An arginine in a loop of the target, a bacterial PilZ domain-containing protein, sat among three side chains of the starting binder, an 83-residue minibinder that met the site with two helices. All structures and binding outcomes here were computed, not measured.

Target sequence: MHFVKLRLRHNSIRMRLTRPEVEALASGTAVEESVAFGPGAEAVLAYGIECSDEASAADARFAGNRVVVSLPRTAAVHWAAGDEVSIEFTKMVGDGAELRVLIEKDFACLNPRRGEDEADMFPNPNAGTEC

Starting binder: NQELIRLQRLQQQWRQIYRQYGRQLERAYQQQEQQGSRQVQQLIDELQEEEDDVNLELVRLYYEYRRELRRYLRQNGGGFHHQ

This is the structural model for those sequences.
């Protein structure tokens, strides 16, 4: 089973979510993964995404070894139910710097992948219509 | 309808790029099976990432085309009272 994929590159965050993870987010359940670098809670990096009934805008925060993207509930519900592949936003983080955040649905490949389980990915709408 | 034609051309162009990555991946998979190495595995990882990005663009274009086709049919084929 694959879990949310995180990429950090040049002051940007990219997360890809499987279909069950997108459904969980839209239902109000936070989706979180962790990476352990050693024993003890201080050696664990958490990253994930959640939604809020009270937030009016998407945000991304880092505190207490946690990278958390938050979305307004309405945005998460619309995204989960709709046909948009992604949500994208920018946060000004001071001194003229920007944090770019990209949240994507994880779609199965048209070409077979070796060594990868795609059972929980979004079915590819181009399947069966390729030329 | 110029927009539908444009979207179809874009899909065709991206589909060709997608096929090119697929062919490169098949060659890399065969190399790894015959004589595996870290360099070949790194190439596979890089090609898979690029193929993933192209895959998502094709999905985006599928839904753009579907939305535009729906709009066109409402205006031209779905009856006189569409607004």

That arginine, R113, formed salt bridges with binder E51 and D52 and lay against binder Q48. Farther along the binder's second helix, L56, V59, Y62 and Y63 covered a patch including target V85, F107 and P125. Each trial mutated the working design, meaning the best binder so far.

## Trial 1: N1D

N1D was expected to leave the complex about as strong as before, and was not kept. Neither asparagine nor aspartate at the binder's tip made a lasting contact with the target.

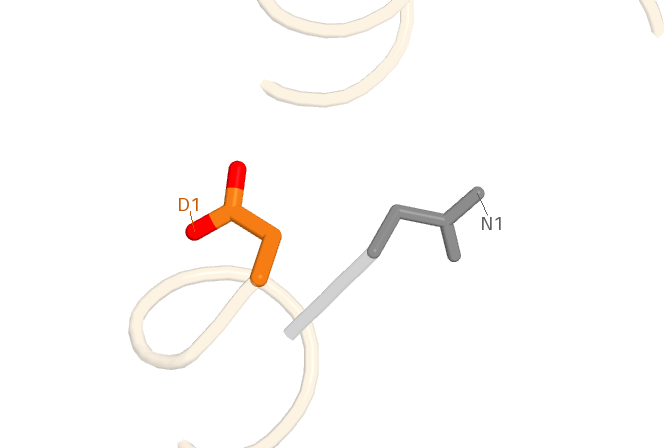
N1D, with the old side chain gray and the new one orange; target residues, blue in close-ups, are too distant to appear. In every panel, a dashed line is a polar contact in that particular model; the description keeps to bonds found in a majority of the models.

## Trial 2: E49K and L58I

The E49K, L58I variant roughly matched the working design's predicted strength and was set aside. Binder position 49 lost its salt bridge to target R7, but binder D53 gained one, perhaps compensating. I58 only grazed target N126, losing leucine's backbone hydrogen bond.

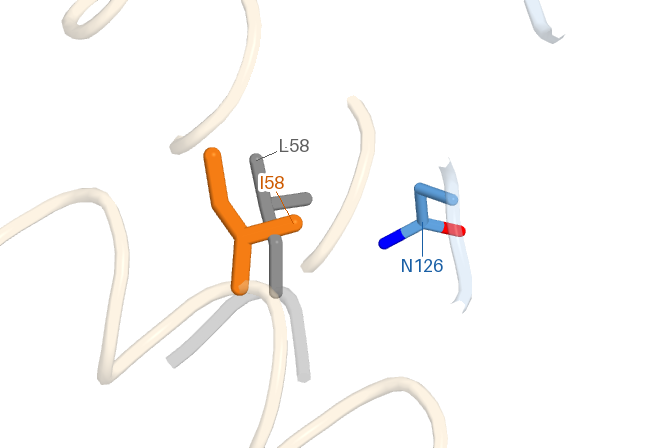
L58I beside target N126.

## Trial 3: R15M and G22R

R15M with G22R improved predicted engagement, and both entered the working design. On the first helix, R22 rested against target N111, which glycine had hardly reached. Position 15 went from brushing target N126 and E130 to brushing L110 and T129. The added packing may have outweighed hydrogen bonds lost by binder Y18 and E51, though neither mutation was tested alone.

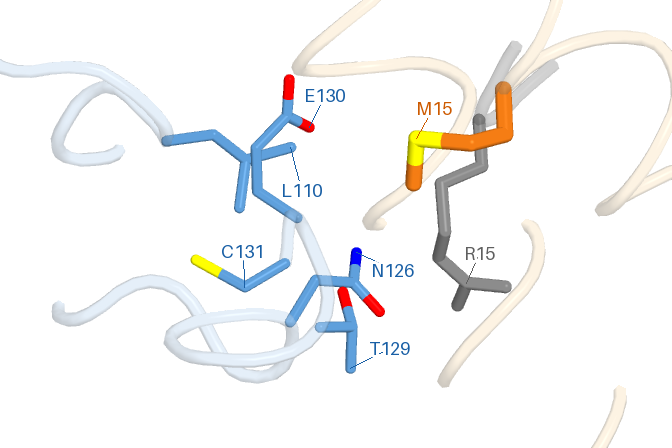
R15M with target L110, N126, T129, E130 and C131.

## Trial 4: D52P and Y63P

Taking on D52P and Y63P brought a large predicted loss of binding, and the binder could no longer be placed reliably. D52 had paired with target R16 and R113, while Y63 had covered target D83, F107 and P125. Proline lacks the backbone NH that helices rely on, so the pair probably distorted the second helix too.

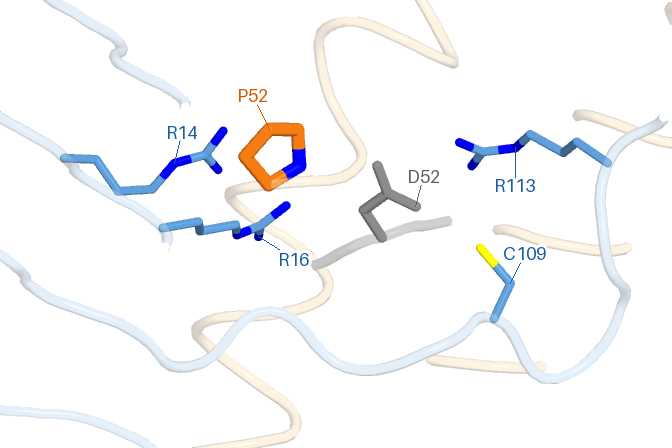
D52P laid onto the earlier design's pose, with target R14, R16, C109 and R113.

## Trial 5: E33D and Q48R

E33D with Q48R was expected to weaken the complex. D33 formed a salt bridge to target R114, whereas the working design's E33 had no stable partner. R48 kept glutamine's contacts with target R113 and added a bridge to target E116, but its positive charge near R113 may have been costly.

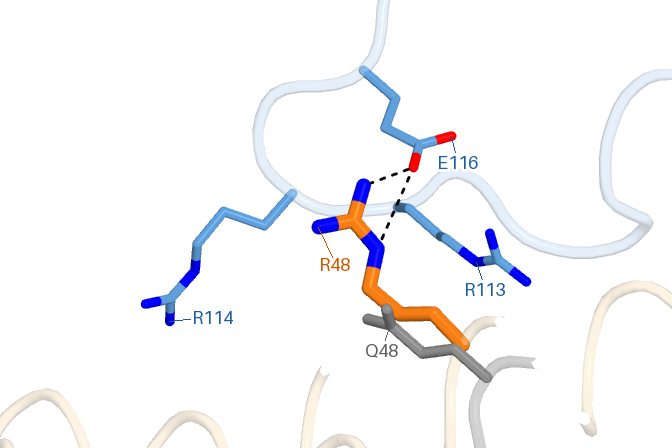
Q48R among target R113, R114 and E116.

## Trial 6: E49R and L58H

The E49R, L58H variant lost much of the working design's predicted strength. H58 lay against target N126 and hydrogen-bonded to it, replacing a backbone bond, while R49 gave up salt bridges to target R7 and R14. An arginine facing arginines seemed a plausible cause, although lysine had been tolerated here in an earlier pairing, so charge alone was an incomplete explanation.

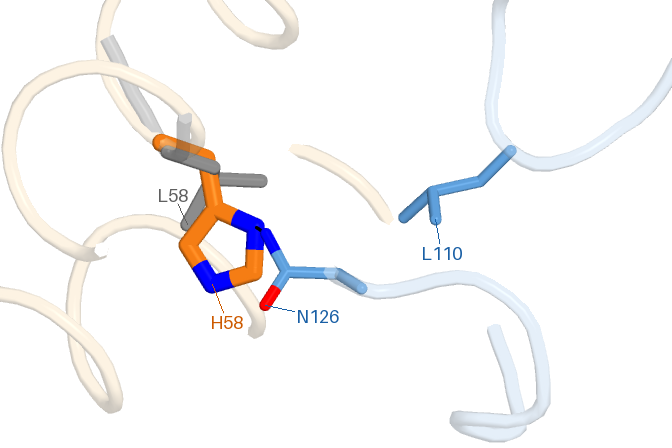
L58H with target L110 and N126.

## Trial 7: R19Y and Y62V

R19Y with Y62V sharply reduced predicted engagement. Y19 gained packing and a hydrogen bond with target E130, which arginine had only skimmed. V62 still touched target P125, but neighboring binder Y63 no longer did. Thinner cover over that proline may have contributed.

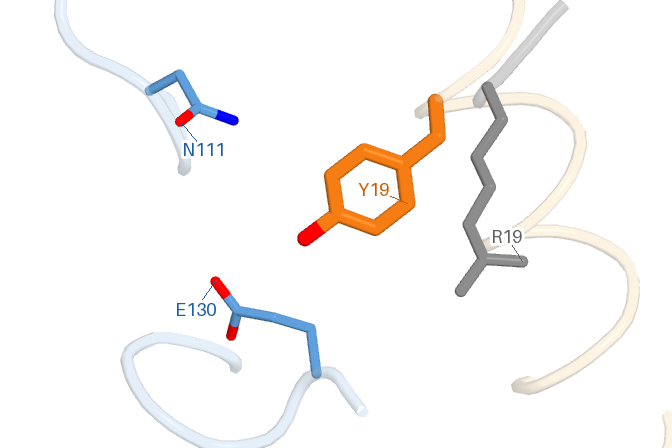
R19Y near target N111 and E130.

## Trial 8: Y63F

Giving the binder Y63F made little difference to predicted binding, so tyrosine stayed. Phenylalanine sat against the same target residues, D83, F107 and P125, suggesting that the ring mattered more than its hydroxyl.

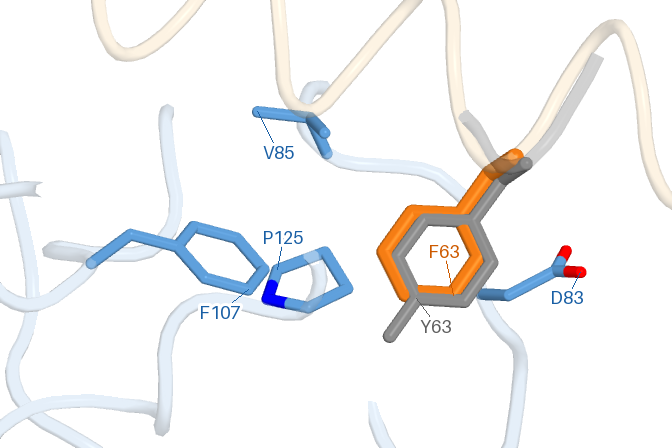
Y63F with target D83, V85, F107 and P125.

## Trial 9: E33D

E33D alone was expected to weaken the complex greatly. The shorter acid again gained a salt bridge to target R114, while on the other helix binder R67 lost its bridge to target D83. That exchange did not readily explain so large a drop.

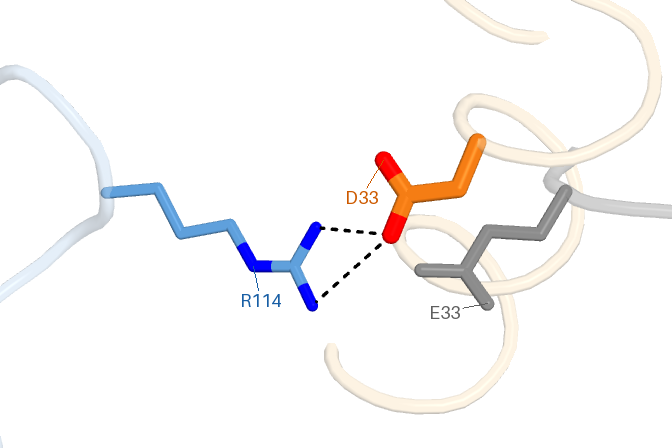
E33D beside target R114.

## Trial 10: V59L and R60Y

The V59L, R60Y variant fell far below the working design in predicted strength, with no dependable binding arrangement. V59 had nestled among target V85, F107 and P125, and R60 had touched V85 and hydrogen-bonded to target S86. A longer leucine and a broad ring may have crowded this patch.

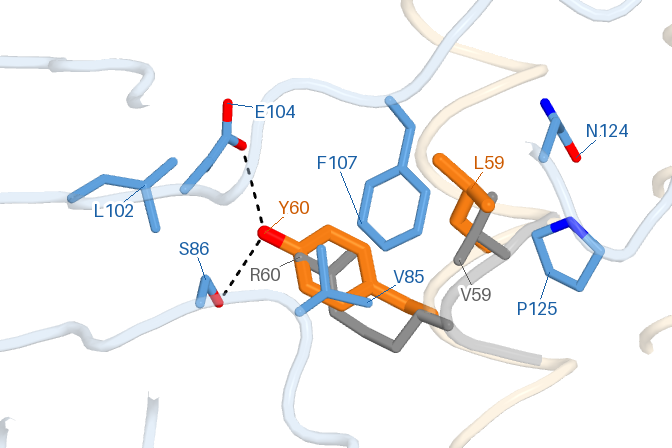
V59L and R60Y with target residues including V85, S86, F107 and P125.

## Trial 11: L58V and Y63H

Predicted engagement dropped steeply with L58V and Y63H. V58 lost the backbone hydrogen bond to target N126, and H63 kept contact with target D83 but let go of F107 and P125. Since the N126 bond had also vanished with isoleucine, at no evident cost, the smaller, more polar ring at 63 was the likelier cause.

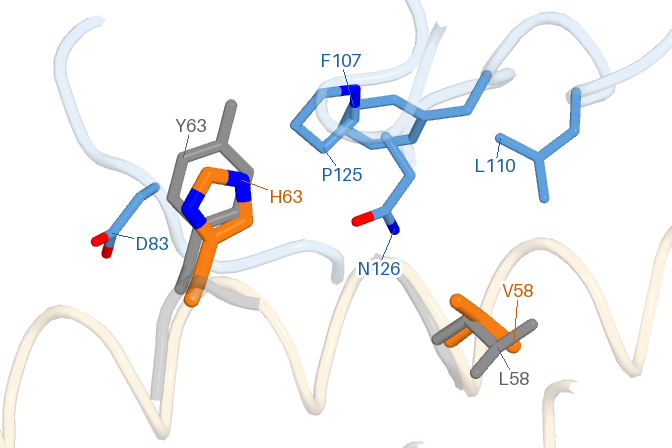
Y63H and L58V with target D83, F107, L110, P125 and N126.

## Trial 12: L58F

Taking on L58F meant a loss of predicted binding. Phenylalanine preserved the backbone hydrogen bond to target N126 and added packing against that residue and target L110. The contacts gave no clear reason for the decline.

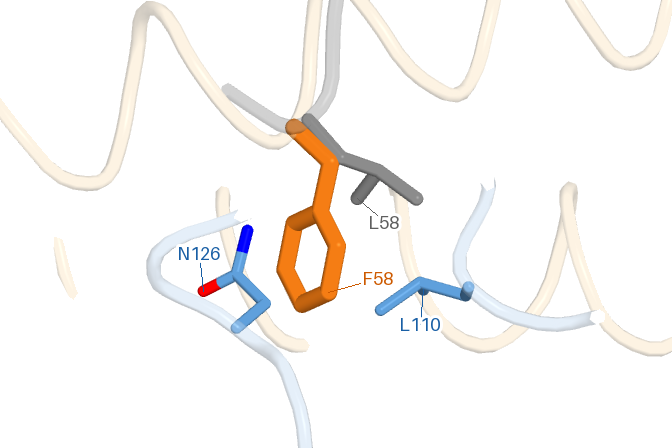
L58F beside target L110 and N126.

## Trial 13: R19F

R19F was expected to weaken the complex. It traded a glancing contact with target E130 for packing against target C131. A flexible, positive side chain may have suited the target's acidic tail better than a ring, which would also fit the tyrosine trial.

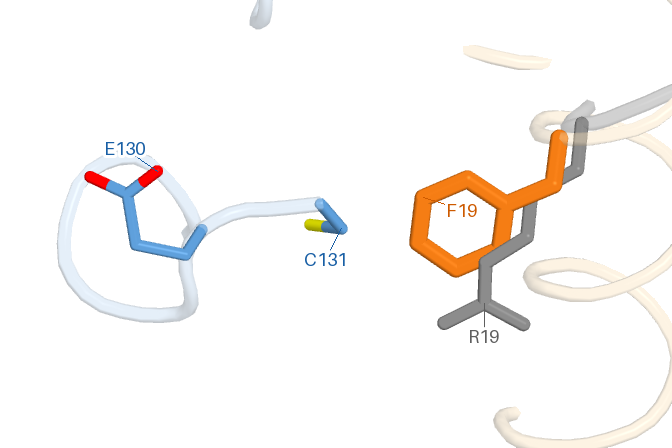
R19F with target E130 and C131.

## Trial 14: Y29Q and E51V

The Y29Q, E51V variant lost predicted strength against the working design. Position 29 moved from grazing target R113 to resting on target R114. Valine could not replace E51's salt bridge to R113, and binder Q48 lost its backbone hydrogen bond there too, so a looser hold on that arginine may have been responsible.

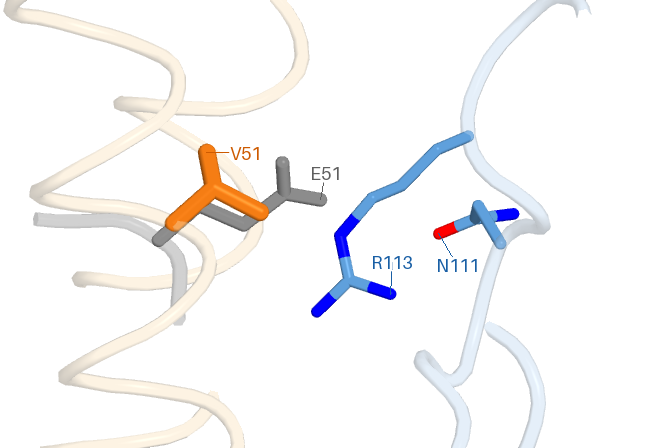
E51V near target N111 and R113.

## Trial 15: E51Q

E51Q improved predicted engagement and joined the working design. Glutamine replaced the salt bridge to target R113 with hydrogen bonds to both R113 and target N111. Binder Y18 regained its bond to the target's L110 backbone and its packing on N111, while binder R22 bonded to the target's C131 backbone. An amide both donates and accepts hydrogen bonds, which probably suited this loop.

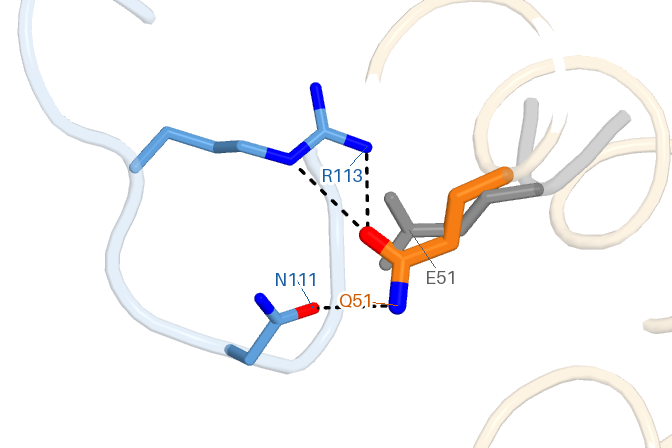
E51Q with target N111 and R113.

## Trial 16: Q48E and Q51E

Giving the binder Q48E and Q51E lowered predicted binding. Both glutamates formed salt bridges to target R113, but position 48 lost its hydrogen bond to the target's R114 backbone, and position 51 lost its bond to target N111. The recent gains at binder Y18 and R22 also disappeared. Extra charge pairing apparently did not repay that network.

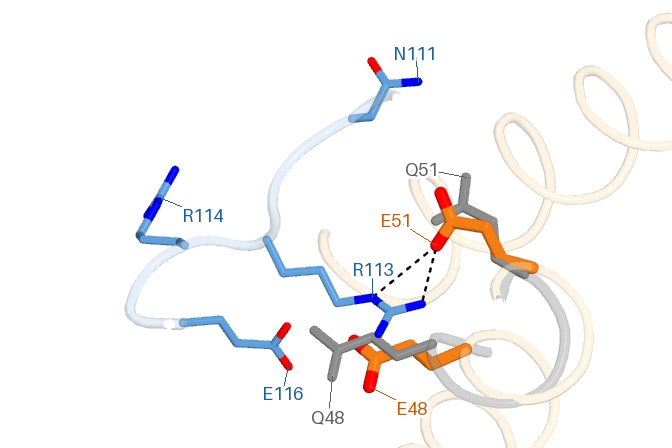
Q48E and Q51E with target N111, R113, R114 and E116.

## What the target wants

The best design carried R15M, G22R and E51Q, and was predicted to bind far better than the start, with a confidently modelled interface.

Final binder: NQELIRLQRLQQQWMQIYRQYRRQLERAYQQQEQQGSRQVQQLIDELQEEQDDVNLELVRLYYEYRRELRRYLRQNGGGFHHQ

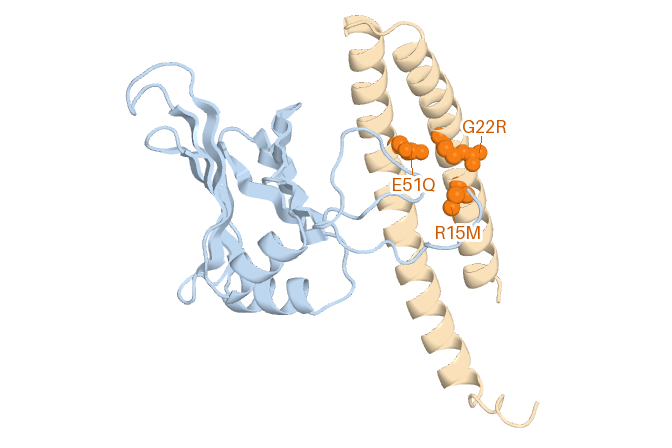
The final complex, with the target pale blue, the binder pale orange and side chains changed from the start as orange spheres.

The predictions favored a second helix with two kinds of surface. On its polar stretch, binder E49, D52 and D53 paired with the target's R7, R14, R16 and R113, while the neutral amides of binder Q48, Q51 and N55 hydrogen-bonded to the target's loops. On its greasier stretch, binder L56, a compact V59 and rings at 62 and 63 covered the patch formed by target V85, F107 and P125. Tyrosine or phenylalanine served at 63, and binder R67 bridged to target D83 nearby.

On the first helix, they favored M15 and R22, tested only together, flanking Y18 against target L110, N111 and the target's tail. They also favored retaining binder R19, E33 and, on the second helix, L58.

The predictions argued against a ring at 19, aspartate at 33 and phenylalanine at 58. Paired mutations also cast doubt on prolines in the second helix, arginine at 48 or 49, valine at 51 or 62, more bulk at 59 and 60, and histidine at 63. An added salt bridge did not guarantee better predicted binding, and at position 51 a neutral glutamine was preferred even beside an arginine.